# Tuning a minibinder against a DC1 domain-containing protein

A phenylalanine projects from a helix of our target, a DC1 domain-containing protein from Lamiales, at a site that also takes in several acidic loops. Against it lay a three-helix minibinder of 71 residues. Every complex described here was modelled and every outcome predicted, not measured.

The target: MKHFSHPHGLEQSEVQKEEEIICSGCEQELSGLAYICKKRNCDFLLHESCFKLPPNIQHKFHSDHPLDLKSGPPEYSLYYPCDACGDSINAFVYQCQKCDFKIHVTCAFLPDTEICKSHTHPLNLLHSTPNSSEDDLIYTCDVCDGTLSEGYWCYYCPDCDFGTHLECIKSSDLSKEEDDQEEEEEEESDEEESDQVKLIRARIKAENQMARLEFQMKMAKLNAESMASISRTYF

The starting binder: SPQQRKLYMRMMEINFVLFRAIRKTKDPEKKRGLIRNFRFVKEETRKPYISEQNEKNLVKIMKEEFGLELQ

Each mutant was made from, and compared with, the best design so far, called the parent sequence.

## 1. Q53R

Gln53, on the binder's third helix, hydrogen-bonded to target Ser226. With arginine there, the mutant ranked worse. It could not be placed reliably, so a poor fit for the longer, charged side chain is only a guess.

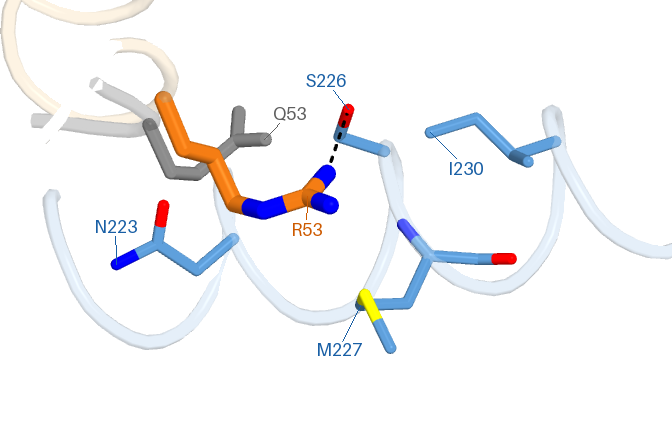
Q53R, with the old side chain gray, the new one orange, and target Asn223, Ser226, Met227 and Ile230 blue. Throughout, dashed lines are the polar contacts of just the one model drawn; only those that persist from model to model count as bonds in the text.

## 2. N37Q+N57I

Binder Asn37, on helix 2, rested on target Phe215, while Asn57, on helix 3, touched target Met219 and Leu222 and hydrogen-bonded to Asn223. Together, the substitutions were expected to hurt. No dependable arrangement emerged. Isoleucine cannot make that hydrogen bond, but either change could have been responsible.

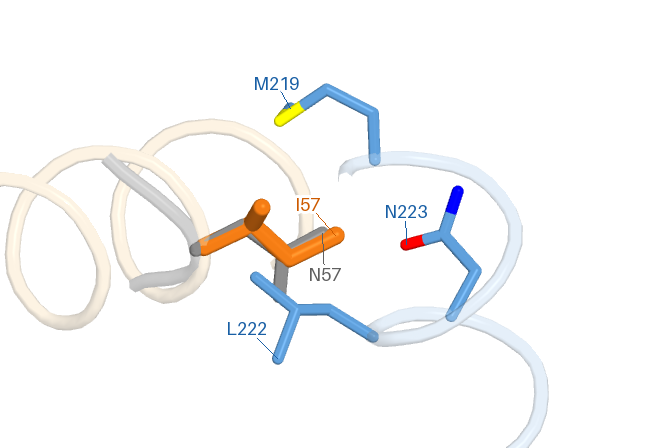
N57I, overlaid on the parent's pose, beside target Met219, Leu222 and Asn223.

## 3. R39Q+E65L

Binder Arg39, on helix 2, formed salt bridges with target Glu20 and Glu29, as binder Glu65, on helix 3, did with target Lys218. Neutralizing both weakened the modelled interaction. The binder's position became uncertain, plausibly for want of charge pairing at either site or both.

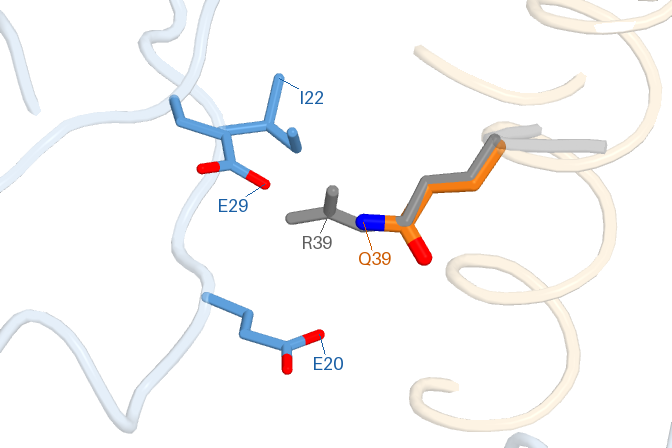
R39Q, overlaid on the parent's pose, near target Glu20, Ile22 and Glu29.

## 4. F16R

Phe16, on the binder's first helix, lay against target Pro73, Ser77, Leu78 and Asn90. The arginine mutant ranked better and became the parent sequence. Arg16 hydrogen-bonded to target Asn90 and the backbones of Ser77 and Ile89, and binder Glu13 now touched target Leu78. These loops may have accommodated a flexible side chain more easily than a rigid ring.

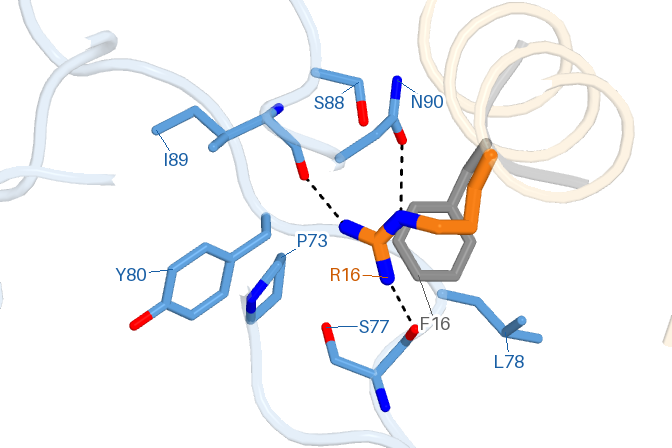
F16R among target Pro73, Ser77, Leu78, Ile89 and Asn90.

## 5. M12K+N54Q

Binder Met12, on helix 1, nestled among target Tyr79, Pro81, Asp87 and Ser88, and Asn54, on helix 3, touched target Met219. This mutant was inferior by the score. Gln54 retained its contact, while Lys12 kept only the Tyr79 packing and bonded to the backbone of target Gly86. Reduced packing was a plausible cost, though neither substitution was tested alone.

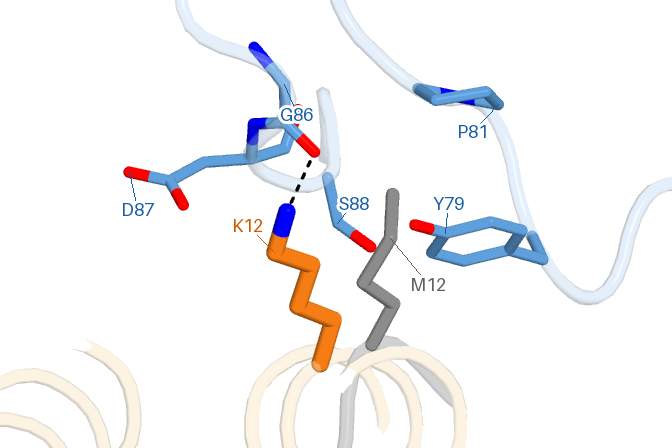
M12K beside target Tyr79, Pro81, Gly86, Asp87 and Ser88.

## 6. N15R

Binder Asn15, on helix 1, only grazed target Glu27, Ser88 and Asn90. Arginine here ranked worse. It gained salt bridges to target Glu27 and Asp87, but its neighbour Arg16 lost packing on target Pro73 and hydrogen bonds to Ile89 and Asn90. Disturbing that network probably outweighed the new charge pairs.

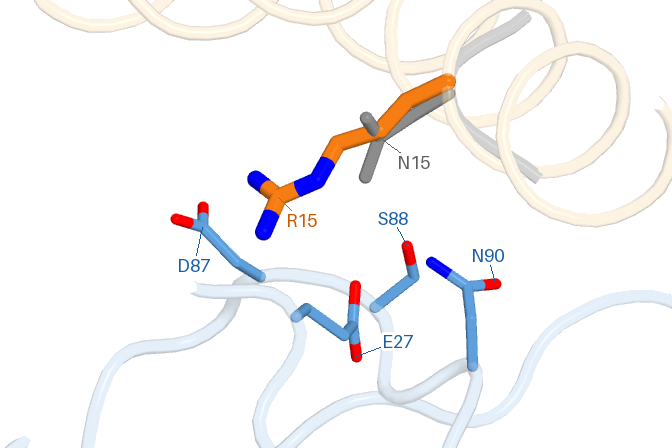
N15R with target Glu27, Asp87, Ser88 and Asn90.

## 7. F19K

Binder Phe19, on helix 1, covered target Ser24, Glu27, Asn90 and Ala91. With lysine, the modelled interaction got far weaker. No trustworthy placement was found, suggesting that a charged chain could not replace the ring's broad surface, even beside a glutamate.

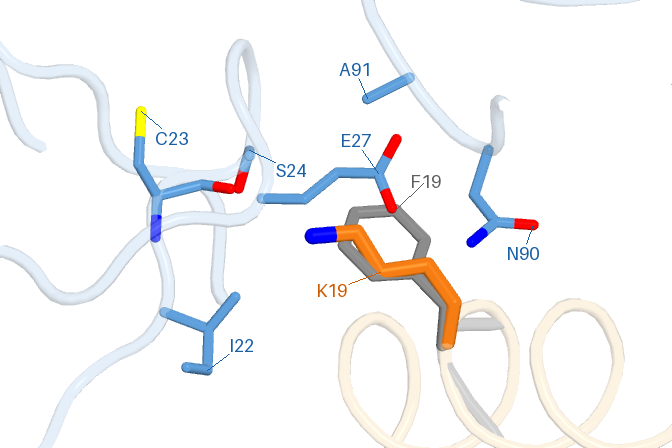
F19K, overlaid on the parent's pose, near target Ser24, Glu27, Asn90 and Ala91.

## 8. M9R+N15Q

On binder helix 1, Met9 leaned on target Tyr79, and Asn15 still scarcely reached the target. The pair was superior by the score, and both were carried forward. Arg9 stayed on Tyr79, while Gln15 hydrogen-bonded to target Asp87 and Asn90 and touched Ser88. Glutamine's modest extra reach is a tempting explanation, but the credit cannot be divided.

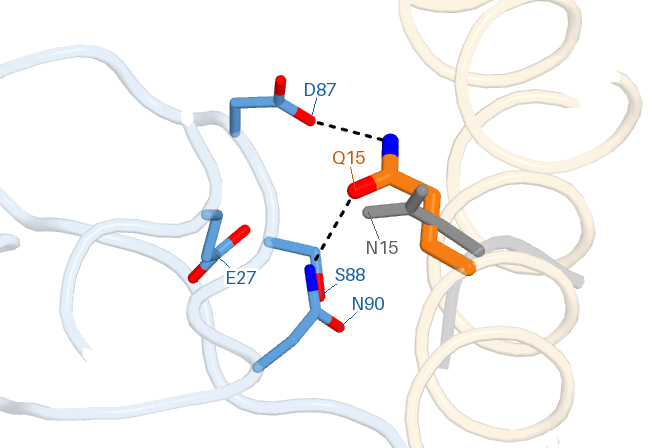
N15Q with target Glu27, Asp87, Ser88 and Asn90.

## 9. R36Q

Binder Arg36, on helix 2, formed a salt bridge with target Glu20, hydrogen-bonded to Asn208 and touched Ala211. The glutamine mutant ranked far better and became the parent sequence. Gln36 settled against target Ala211, Arg212 and Phe215, and binder Arg32 regained a salt bridge with target Glu207. Arg36 had sat near target Arg212 in the starting model, so relief of repulsion may have contributed.

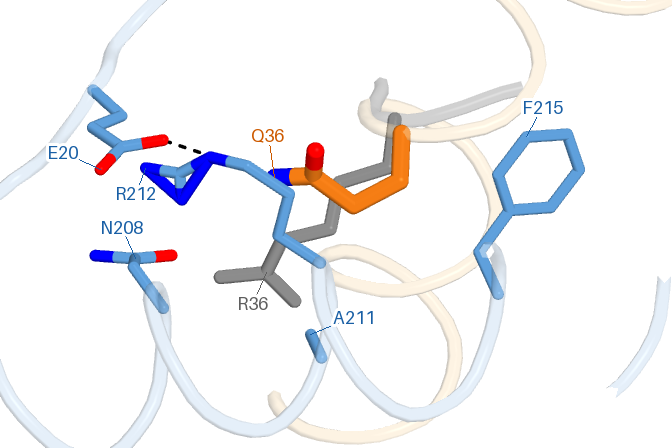
R36Q among target Glu20, Asn208, Ala211, Arg212 and Phe215.

## 10. F19K

This substitution recurred in the updated parent sequence, where Phe19 still lay across target Ser24, Glu27, Asn90 and Ala91. It ranked far worse. The binder adopted a different pose, with Lys19 merely brushing target Gln28 and Glu167, which suggests that the ring had anchored the original arrangement.

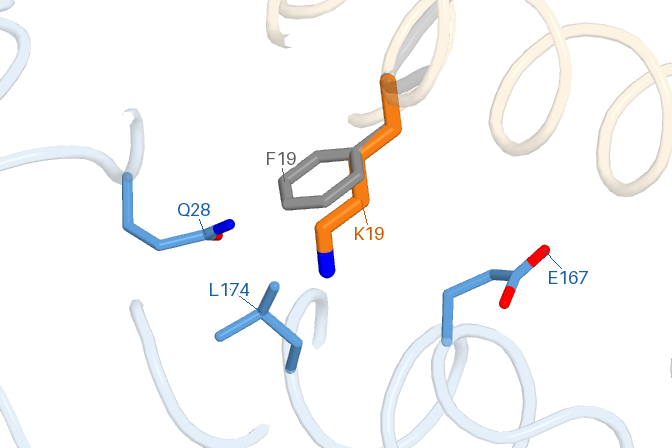
F19K, with the old binder overlaid on the mutant's pose, near target Gln28, Glu167 and Leu174.

## 11. I61Y

Binder Ile61, on helix 3, fitted among target Phe215, Lys218, Met219 and Leu222. Tyrosine was expected to hurt. Both it and binder Asn54 lost touch with target Met219, perhaps because the larger ring held the helices apart.

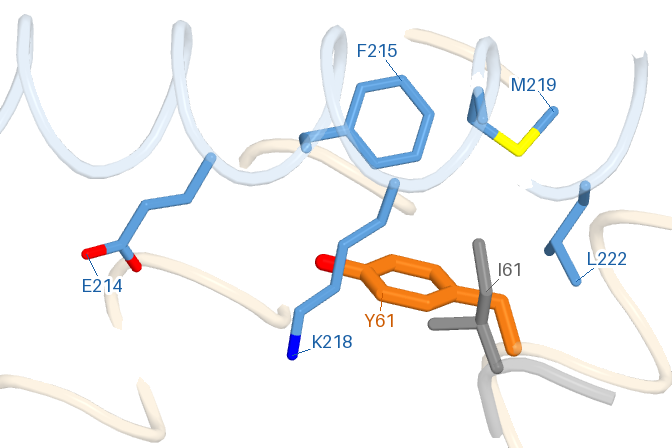
I61Y against target Phe215, Lys218, Met219 and Leu222.

## 12. R32M

Binder Arg32, on helix 2, lay along target Glu207 and Asn208, pairing with the glutamate's charge. Methionine made the modelled interaction weaker. The packing survived without the salt bridge, pointing to the charge as the useful feature.

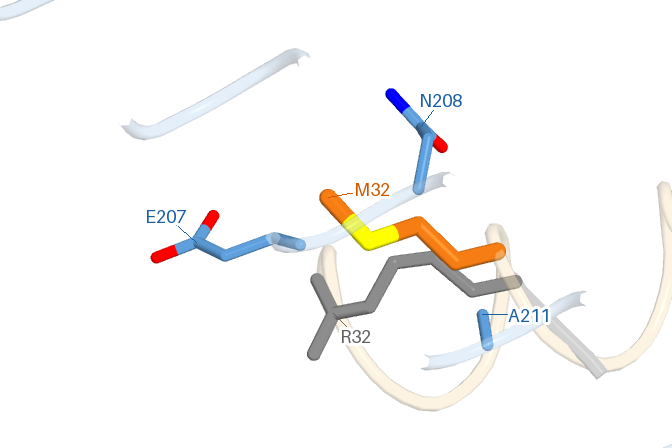
R32M beside target Glu207, Asn208 and Ala211.

## 13. N37F

Binder Asn37 sat against target Phe215. The phenylalanine mutant was far inferior by the score. Phe37 still met Phe215, and helix 2 gained other contacts, but binder Gln15 lost its hydrogen bonds to target Asp87 and Asn90. Added bulk may have shifted the binder at the expense of helix 1.

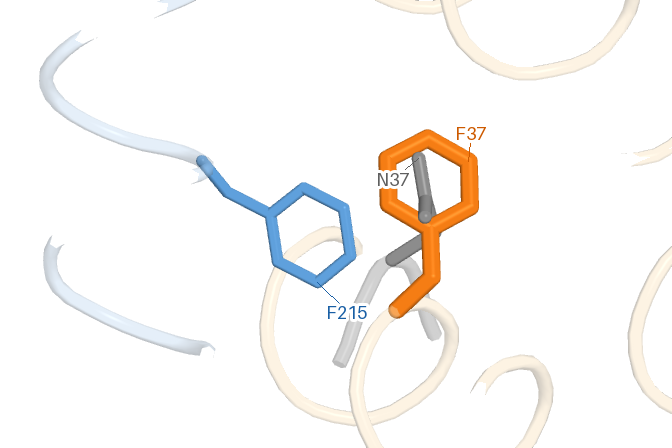
N37F next to target Phe215.

## 14. P48G

Pro48, in a binder loop, touched target Gly146. Glycine ranked about the same and was not kept. It made no lasting contact, while hydrogen bonds rearranged around binder Arg16, so the proline's contact was probably dispensable.

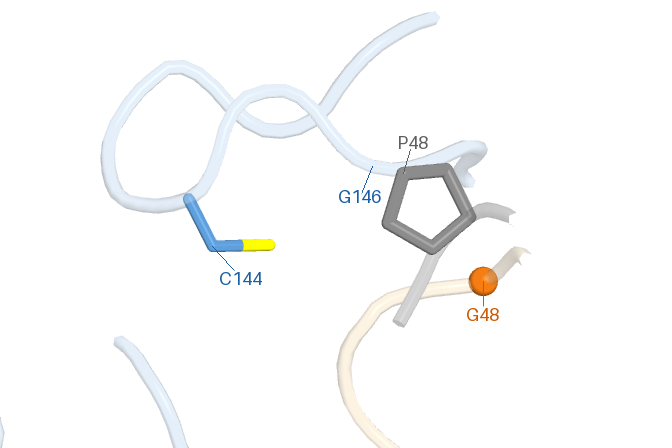
P48G near target Cys144 and Gly146.

## 15. M12K+F38Y

Binder Met12 rested on target Tyr79, Pro81 and Ser88, while Phe38, on helix 2, skimmed target Ile22, Glu27 and Asn90. The combination was expected to hurt greatly. Lys12 formed a salt bridge with target Asp87 and Tyr38 a hydrogen bond with target Glu27, but binder Gln15 lost its bonds to Asp87 and Asn90. Both Lys12 mutants gave up target Pro81, which casts suspicion on lysine without isolating it.

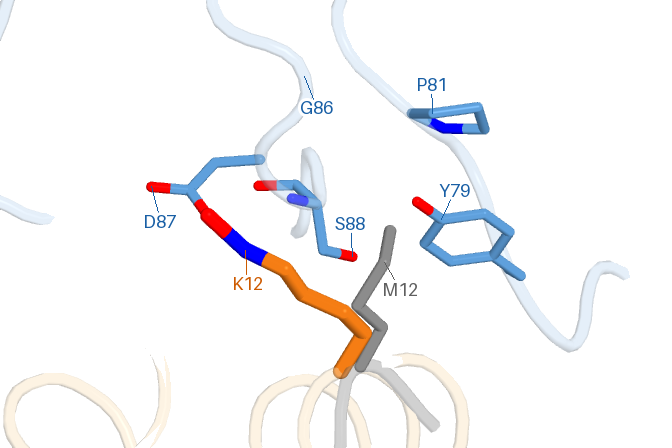
M12K among target Tyr79, Pro81, Asp87 and Ser88.

## 16. Q15R+R16K

Binder Gln15 hydrogen-bonded to target Asp87 and Asn90, and binder Arg16 to the backbones of target Pro74 and Ser77. Replacing both left the modelled interaction far weaker. Arg15 paired with target Glu27 and Asp87, while Lys16 kept Ser77 but lost Pro73, Pro74 and Leu78. As with N15R, salt bridges apparently failed to repay lost loop contacts, though either substitution could have contributed.

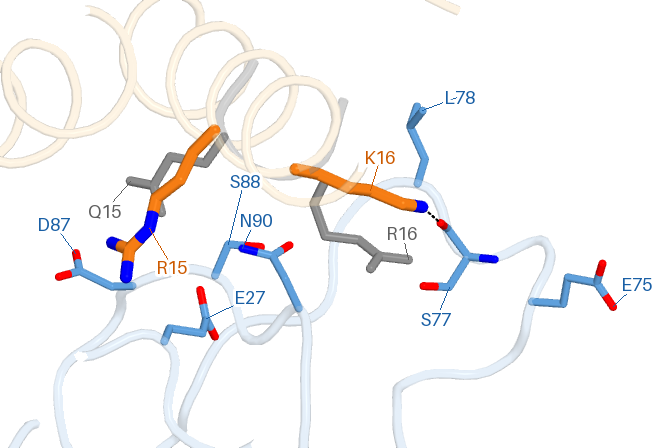
Q15R+R16K with target Glu27, Ser77, Leu78, Asp87 and Asn90.

## 17. I22V

Binder Ile22, on helix 1, made only glancing contact with target Asp43. Valine left the ranking essentially unchanged and was not adopted. It was similarly peripheral, which probably explains the indifference.

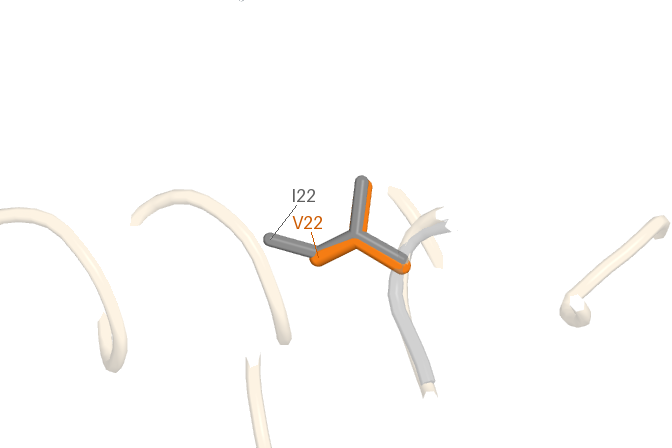
I22V, with no target residue close enough to draw.

## 18. R16I

Besides its hydrogen bonds to the target backbone, binder Arg16 lay against target Pro73, Leu78 and Asn90. Isoleucine was about level by the score, so arginine stayed. Ile16 touched target Leu78, Tyr79 and Asn90, while binder Arg20 picked up the backbone bond to target Pro74. The earlier gain from F16R may therefore have owed more to removing the ring than to adding charge.

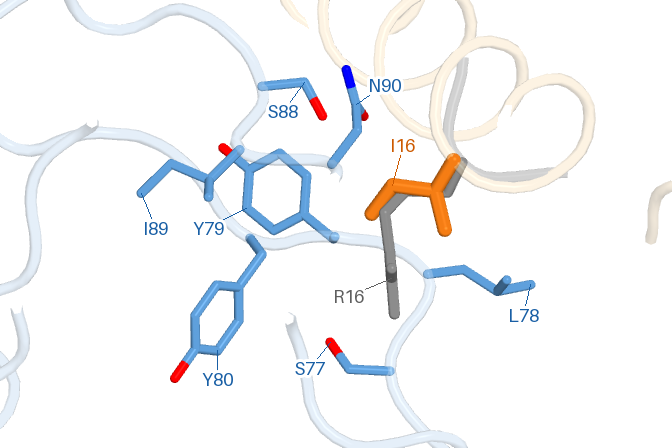
R16I among target Ser77, Leu78, Tyr79 and Asn90.

## The final design and what the target wants

The best design carried M9R+N15Q+F16R+R36Q. It ranked far better than the start, with a confidently predicted interface.

Its sequence: SPQQRKLYRRMMEIQRVLFRAIRKTKDPEKKRGLIQNFRFVKEETRKPYISEQNEKNLVKIMKEEFGLELQ

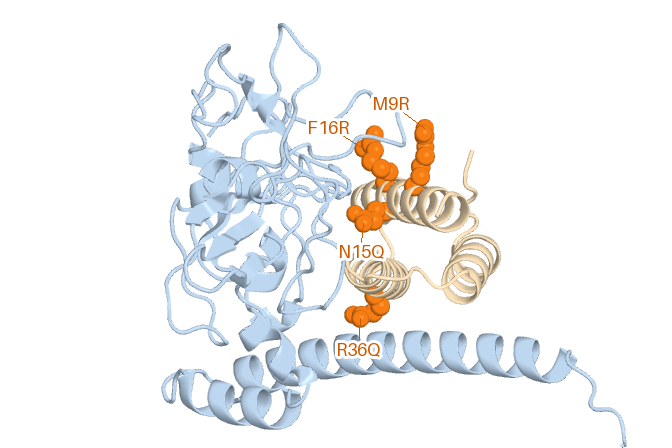
The final complex, with the target pale blue, the binder pale orange and the substituted side chains as orange spheres.

Against the target's loops, the predictions favor an aromatic anchor at binder position 19, methionine at 12, and a neutral, hydrogen-bonding glutamine at 15, tested only alongside Arg9. Position 16 accepts arginine or isoleucine, while binder positions 22 and 48 tolerate smaller residues.

Along the target helix bearing Phe215, they favor neutral glutamine at binder position 36, the largest predicted gain, with a small asparagine at 37, isoleucine at 61 and a positive charge at 32 facing target Glu207. Less directly, they support keeping binder Arg39, Gln53, Asn57 and Glu65.

They disfavor lysine at binder position 19 and possibly 12, arginine at 15, 36 or 53, and aromatic rings at 16, 37 or 61. Although the target's loops are acidic, the predictions favor preserving packing and hydrogen bonds there over adding salt bridges at their expense.